# Editing a nanobody against an ArsR/SmtB family transcription factor

The target was a bacterial metalloregulator of the ArsR/SmtB family: MTRASALHAALADPTREQIVRLLIEGERSVGEIADKLPVSRPAVSKHLRLLESVELVSVRSEGTRNVYSVKPESIAVLRDELDKMWERALARFALVANNKSKPTTKRQK

The starting binder was a nanobody (VHH): QVQLVESGGGVVQPGRSLRLSCAASGFTSIFNLMGWYRQAPGKQRELVARIGSFGSTTNYADSVKGRFTISRDNSKNTMYLQMNSLKPEDTAVYYCAAQDFSDLDTDYYHWGQGTQVTVSS

Backbone model:
């Protein structure tokens, strides 16, 4: 299982997407997230543990609270995967549009 | 069916080290969160440490930070807890635990039977 595939699967859920969007704006506790979403505190905690399991978020203790944040490295993994898909799509379109009998596919990076 | 088997517990003097192992089998999920919990007599079970599926994201209880290190070797489906500078207050039954998120019931924990760690002179 690839890291990118795990991250994509985790974000397929609308509630987890909303949680991640909140965490991109700044680190938050379970309660702070639950106050912003129509989801119970236990449900938010479950989603955060799943996000932690795929290493999209990390947690630290701050006094009596657990504070969650997005891992920037994980966002970069997602972006890099999308960039690769885009480059492959462009190469395929260029091959089709070129209309040459045997076009040479150039390797990018 | 997820099965968890702990090993490595024992009786040690304060200041010494132990390494716990948890052999896991039966995971079918791409998502799992593994960890160590402990329970001292008369106390509630508490989180000691947990680790993400890829081994790079960890979370520790404040009482063990700097002394304990969680790790996992996915090629062996085994999680470890290296316990250094042990104190009498670390005396407890230690449990390997896992959340398997392939079941949509994300509260479902799998537990090992536990291994005793006793720190005394």
């Amino acid at each position: 299982m690839t890291r990118a595939s795990a991250l994509h699967a985790a974000l397929a859920d609308p509630t987890r997407e909303q949680i991640v969007r909140l965490l991109i704006e700044g680190e938050r506790s379970v309660g702070e997230i639950a106050d912003k979403l129509p989801v119970s505190r236990p449900a938010v905690s479950k989603h955060l543990r799943l996000l932690e399991s795929v290493e999209l978020v990390s947690v630290r203790s701050e006094g009596t609270r657990n504070v969650y944040s997005v891992k920037p490295e994980s966002i970069a993994v997602l972006r890099d995967e999308l960039d690769k898909m885009w480059e492959r799509a462009l190469a395929r379109f260029a091959l089709v549009a070129n209309n040459k009998s045997k076009p040479t596919t150039k390797r990018q990076k | 069916q997820v099965q968890l088997v702990e090993s490595g517990g024992g009786v040690v003097q304060p200041g010494r080290s132990l390494r716990l192992s948890c052999a896991a089998s039966g995971f079918t999920s791409i998502f799992n969160l593994m960890g160590w919990y402990r329970q001292a007599p008369g106390k509630q079970r508490e989180l000691v440490a947990r680790i993400g599926s890829f081994g790079s994201t960890t979370n520790y209880a404040d009482s063990v930070k700097g002394r304990f290190t969680i790790s996992r070797d996915n090629s062996k489906n085994t999680m470890y807890l290296q316990m250094n500078s042990l104190k009498p207050e670390d005396t407890a039954v230690y449990y390997c635990a896992a959340q398997d998120f392939s079941d949509l019931d994300t509260d479902y924990y799998h537990w090992g039977q536990g291994t005793q760690v006793t720190v005394s002179s």

Every structure and every effect on binding here was computed, and none was measured. Residues are numbered sequentially along each chain, without an antibody numbering scheme.

The site centred on a target helix carrying K46, R49, L50, E52, S53 and V54, flanked by the target's N-terminal helix and by a loop leading through E55 into a strand. Of the nanobody's three binding loops, CDR1 lay across both helices, CDR2 gathered around target E55, and CDR3 approached target R49. Each mutant was made from the running best and compared with it.

## S56D

Binder S56, in CDR2, hydrogen bonded to target E55 through both side chain and backbone. S56D was worth a look because it improved predicted binding, and it became the running best.

The aspartate formed a salt bridge with target R3 and backbone hydrogen bonds with target E55 and K71, while binder T57 gained a hydrogen bond to E55. These additions apparently outweighed the cost of putting a negative charge near that glutamate.

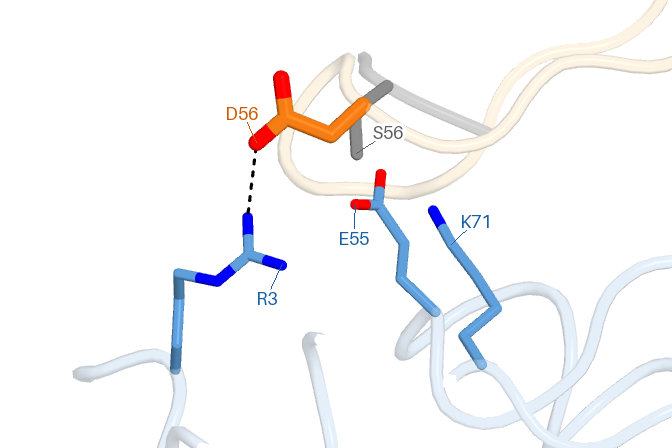
S56D beside target R3, E55 and K71, with the old side chain in gray, the new one in orange and target residues in blue. Here and below, any dashes link polar atoms that lie close in one sampled model; the description keeps to bonds found in a majority of the models.

## D107E

Binder D107, in CDR3, made a salt bridge with target R49. The modelled interaction of the D107E mutant gained strength over the running best, and the edit was carried forward.

Glutamate kept the bridge and also rested against target K46 and R49. Its extra methylene probably gave it a more comfortable reach, enough to offset two lost hydrogen bonds: binder Q99 to R49, and the backbone bond between binder L104 and K46.

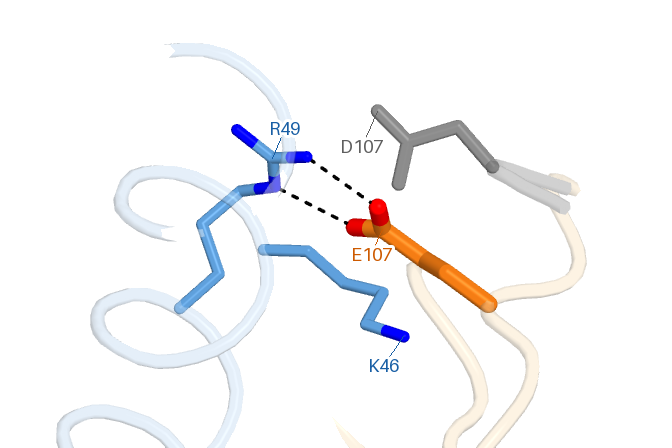
D107E with target K46 and R49.

## F101E

Binder F101, in CDR3, lay against target R49, L50 and S53. The predicted outcome for F101E, compared with the running best, was a large loss.

Glutamate only grazed target L50 and S53, and a new backbone hydrogen bond between binder S53 and target E55 did not compensate. Despite the arginine nearby, this patch seemed to need a nonpolar ring more than an opposite charge.

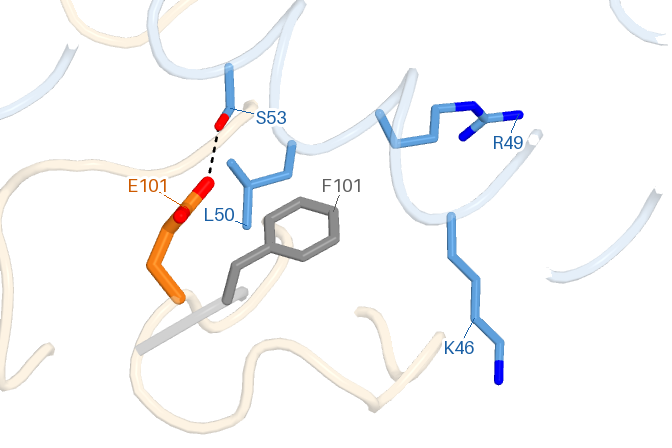
F101E with target K46, R49, L50 and S53.

## D56P

Binder D56 paired with target R3 and made backbone hydrogen bonds with target E55 and K71. Swapping it for proline severely impaired predicted binding.

The mutant could not be placed reliably on the target, so there were no new contacts to inspect. Proline lacks both a charge and a backbone NH, and it restricts the chain's shape, any of which could have upset this loop.

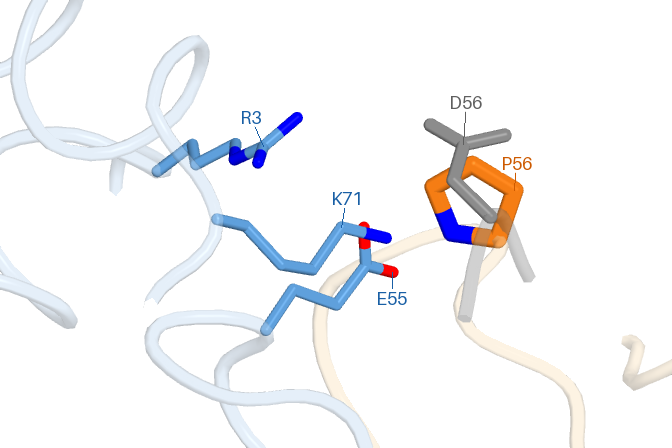
D56P with target R3, E55 and K71.

## D56F

The same binder aspartate, with its salt bridge to target R3, was next replaced by phenylalanine. The computed interaction lost strength against the running best.

F56 kept a backbone hydrogen bond with target E55 but gave up the links to target R3 and K71. An uncharged ring probably had little to offer among these charged side chains, and D56 stayed.

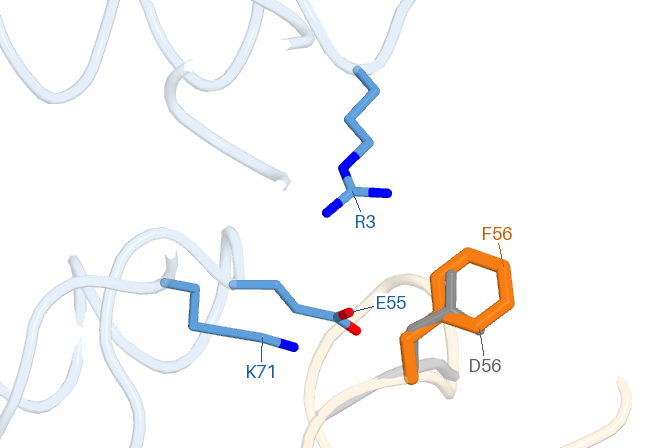
D56F with target R3, E55 and K71.

## L104F

Binder L104, in CDR3, only brushed target R16 and L50. Set against the running best, L104F came out as a predicted loss.

The ring settled onto target L50, but binder E107 stopped leaning on target R49. The added bulk may have bought one contact at the expense of the loop's fit nearby.

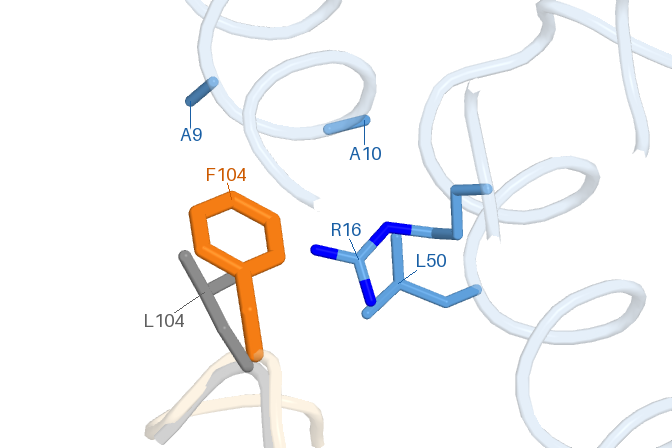
L104F with target A9, A10, R16 and L50.

## R50Y

Binder R50, in CDR2, lay along target E52 and formed a salt bridge with it. R50Y was notable for sharply impairing predicted binding.

No dependable bound structure emerged. Tyrosine cannot supply the positive charge, and its rigid ring may also have fitted poorly where a flexible arginine had been.

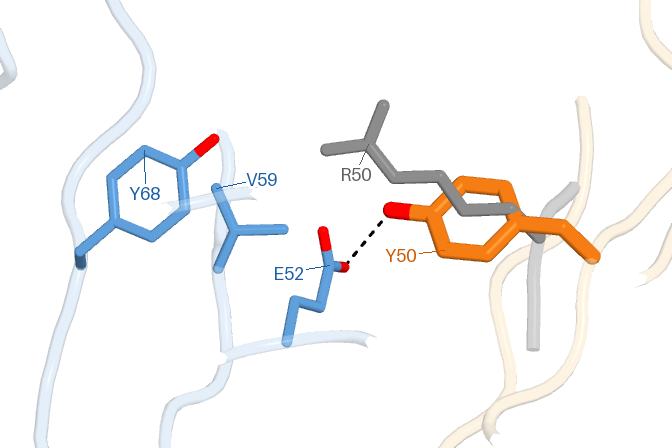
R50Y with target E52, V59 and Y68.

## R50S

This edit replaced the same binder arginine, the partner of target E52, with a small serine. The modelled interaction weakened relative to the running best, though less than with tyrosine.

Serine scarcely reached E52, while binder S53 gained a backbone hydrogen bond with target E55. Together, the two substitutions suggested that losing the salt bridge was costly and that a bulky ring added a further penalty.

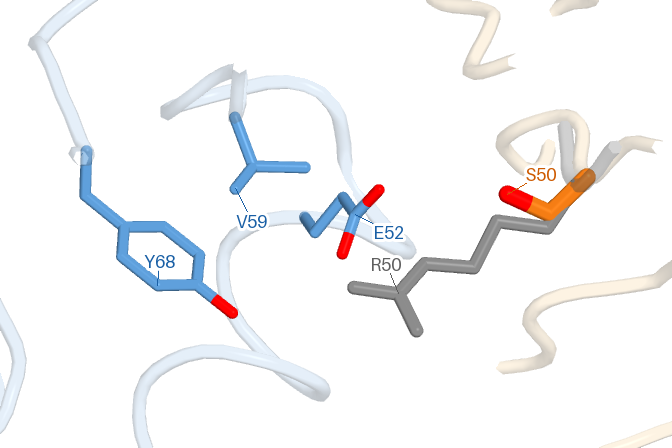
R50S with target E52, V59 and Y68.

## T57K

Binder T57, in CDR2, nestled against target E55, S58 and K71, with hydrogen bonds to E55 and K71 and a backbone bond to E55. The computed outcome for T57K was a large loss against the running best.

The complex was too uncertain to read contacts from. A long, positive lysine probably could not reproduce threonine's close hydrogen bonds, and target K71 may have repelled it.

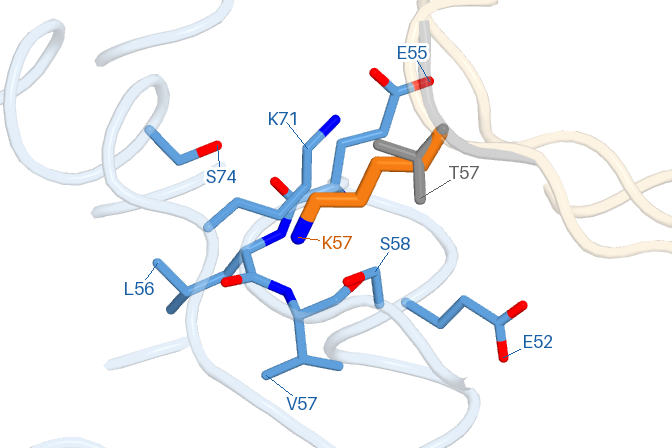
T57K laid onto the earlier design's pose, with target residues including E55, S58 and K71.

## N59R

Binder N59, in CDR2, rested on target V59 in the strand. N59R improved predicted binding and joined S56D and D107E in the running best.

Arginine kept that contact and added hydrogen bonds to target S61 and N66. Its length likely brought these polar partners within reach. Binder R50 no longer lay closely along target E52, but their salt bridge survived.

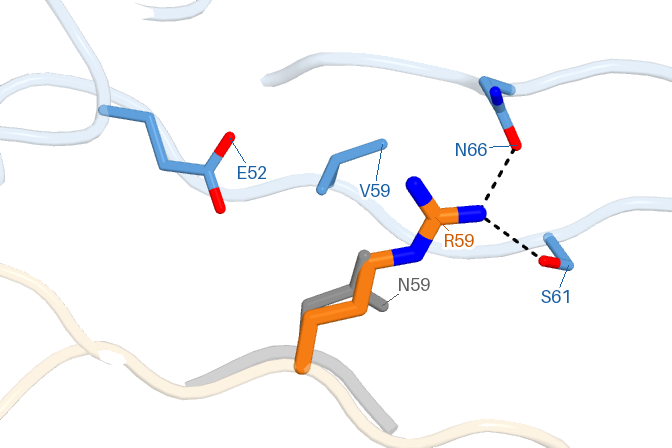
N59R with target E52, V59, S61 and N66.

## L104I

In the updated running best, binder L104 touched target A9 and made a backbone hydrogen bond with target R16. With isoleucine there, the modelled interaction lost a great deal of strength.

I104 sat against target R16 and L50 instead. Binder F31 traded target M1 and A6 for L50, and binder F101 lost touch with target S53. Branching closer to the backbone may have shifted the loop and disturbed both aromatic residues.

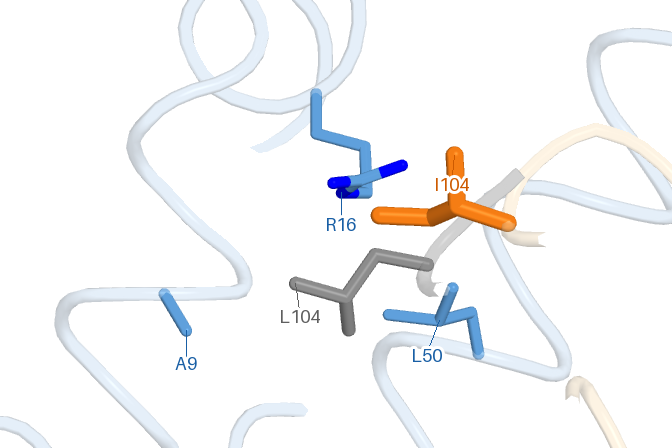
L104I with target A9, R16 and L50.

## L33D

Binder L33, in CDR1, was tucked against target R49, E52 and S53. Compared with the running best, the predicted result of L33D was a heavy loss.

The mutant had no trustworthy placement on the target. Leucine had probably been covering the carbon portions of these polar side chains, whereas aspartate would offer less nonpolar surface and bring a like charge close to E52.

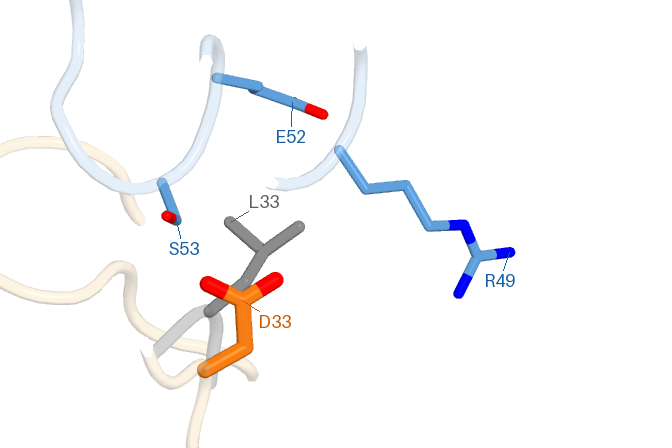
L33D with target R49, E52 and S53.

## G52S

Binder G52, in CDR2, made only glancing contact with target E52, S53 and E55. G52S deserved attention because so small an addition greatly impaired predicted binding.

Serine pressed against target S53 and E55 and hydrogen bonded to the latter, which binder D56 now also leaned on. However, binder T57 lost its hydrogen bonds to E55, and binder F54 came away from target V54. Glycine apparently left room for its neighbours to make more valuable contacts.

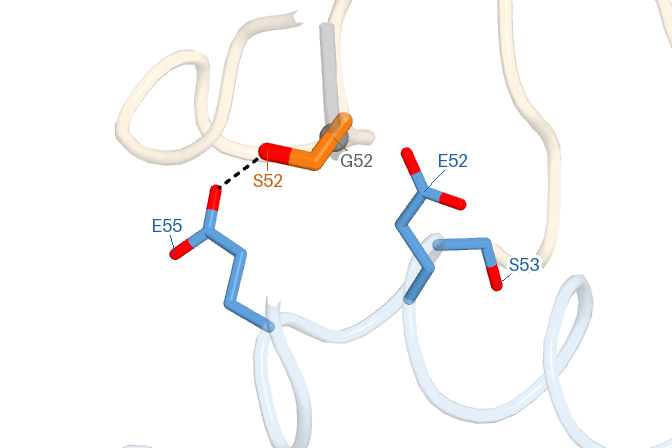
G52S with target E52, S53 and E55.

## F101W

Binder F101, still seated on target R49, L50 and S53, was enlarged to tryptophan. The computed interaction was far weaker than that of the running best.

With no reliable bound arrangement, contacts could not explain the result. The double ring may simply have been too big. Taken with F101E, this suggested that both size and nonpolar character mattered here.

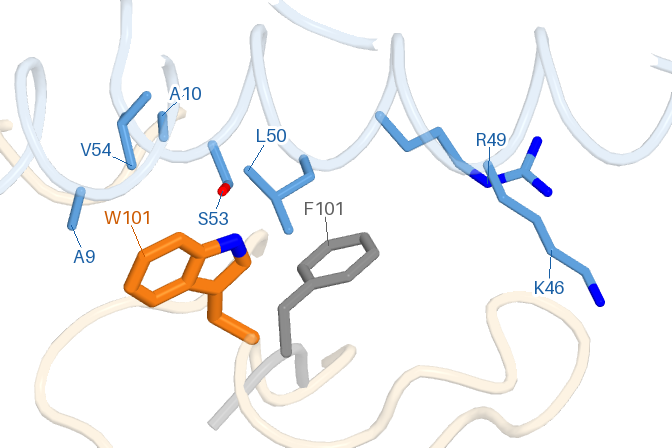
F101W with target residues including A9, R49, L50 and S53.

## T57K again

Lysine was tried again at binder position 57, now with R59 present and the threonine still engaging target E55, S58 and K71. The predicted outcome, relative to the running best, was a large loss.

Once more the binder's placement was uncertain. The same result in two backgrounds supported the idea that this spot suited a compact hydrogen bonding residue better than a long cation.

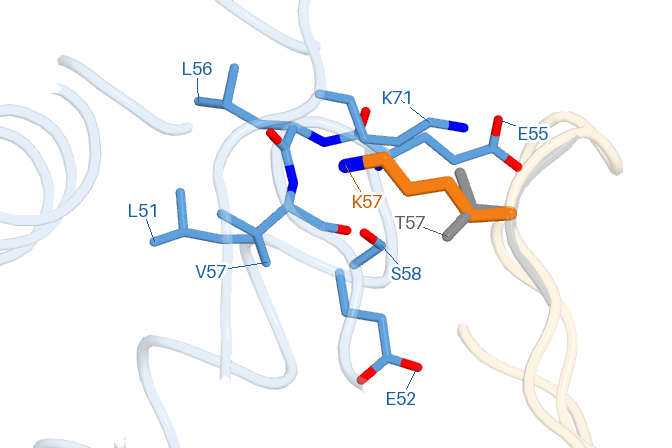
T57K laid onto the earlier design's pose, with target residues including E52, E55, S58 and K71.

## E107R

Binder E107 lay against target K46 and formed a salt bridge with target R49. Reversing its charge with arginine strongly impaired predicted binding.

R107 found no lasting contact with the target, and binder D105 lost its salt bridge to K46. Repulsion from this positive stretch of helix was the likely cause.

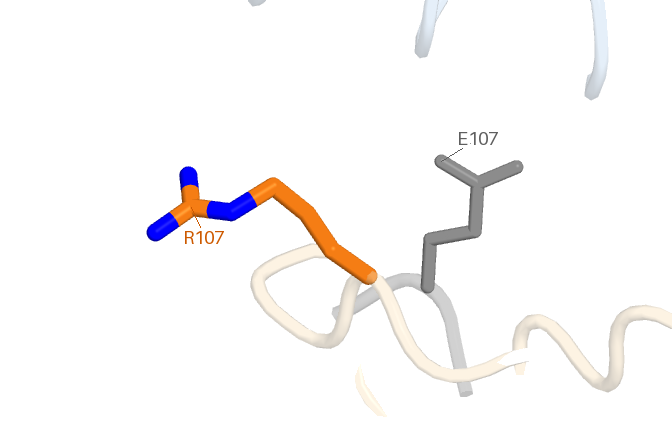
E107R with the old binder laid onto the new pose and no target residue close enough to be drawn.

## E107D

This edit returned binder E107, which touched target K46 and R49, to the starting aspartate. The modelled interaction fell far below the running best in strength.

Aspartate kept the salt bridge with R49 but lost the contact with K46. The bridge from binder D105 to K46 also disappeared, as did binder F31's contact with target M1. In line with the earlier D107E mutant, length seemed to matter as well as charge.

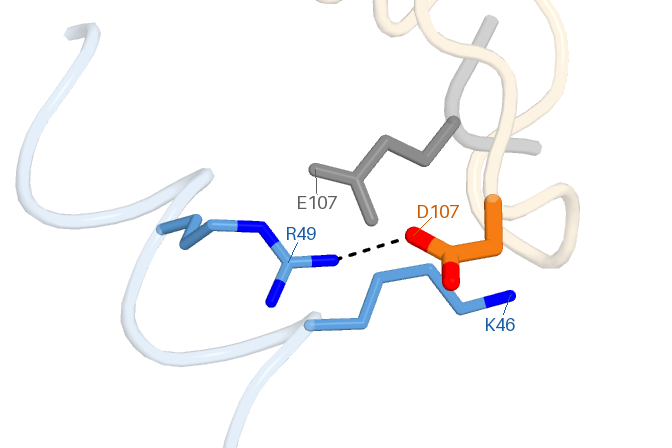
E107D with target K46 and R49.

## The best design: S56D/N59R/D107E

The top-ranked design carried S56D/N59R/D107E. It was predicted to bind far better than the start, with a confidently modelled interface.

Its sequence was: QVQLVESGGGVVQPGRSLRLSCAASGFTSIFNLMGWYRQAPGKQRELVARIGSFGDTTRYADSVKGRFTISRDNSKNTMYLQMNSLKPEDTAVYYCAAQDFSDLDTEYYHWGQGTQVTVSS

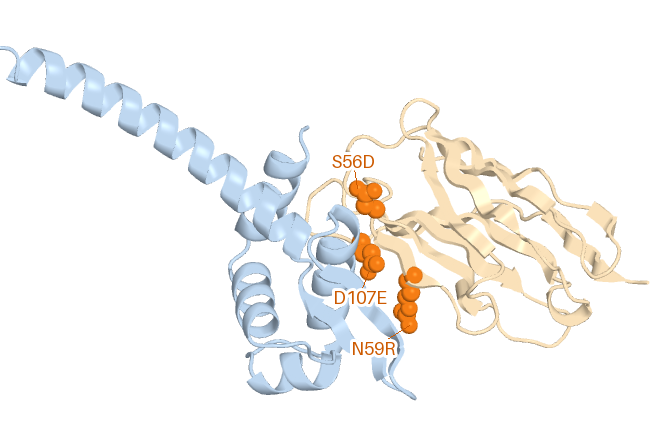
The whole final complex, with the target in pale blue, the binder in pale orange and the side chains of S56D/N59R/D107E as orange spheres.

## What this target wanted from a binder

The predictions favored a closely fitted nonpolar centre, with binder L33 and F101 against the target's central helix and leucine at binder position 104. Acids at 33 or 101 were costly, as were a larger ring at 101 and phenylalanine or isoleucine at 104. Binder I30, F31 and F54 extended this surface toward the target's N-terminus, though none was varied.

Around that centre, the predictions favored complementary charges with enough reach: binder D56 for target R3, binder R50 for target E52, and binder D105 and E107 for target K46 and R49. Glutamate outranked both aspartate and arginine at 107. At binder position 59, a long hydrogen bond donor reached target S61 and N66.

Finally, they favored leaving CDR2's hydrogen bonds around target E55 intact, with glycine at binder position 52, threonine at 57 and no proline at 56. Edits that added a local contact while disrupting those of their neighbours, as G52S and L104F did, were ones to avoid.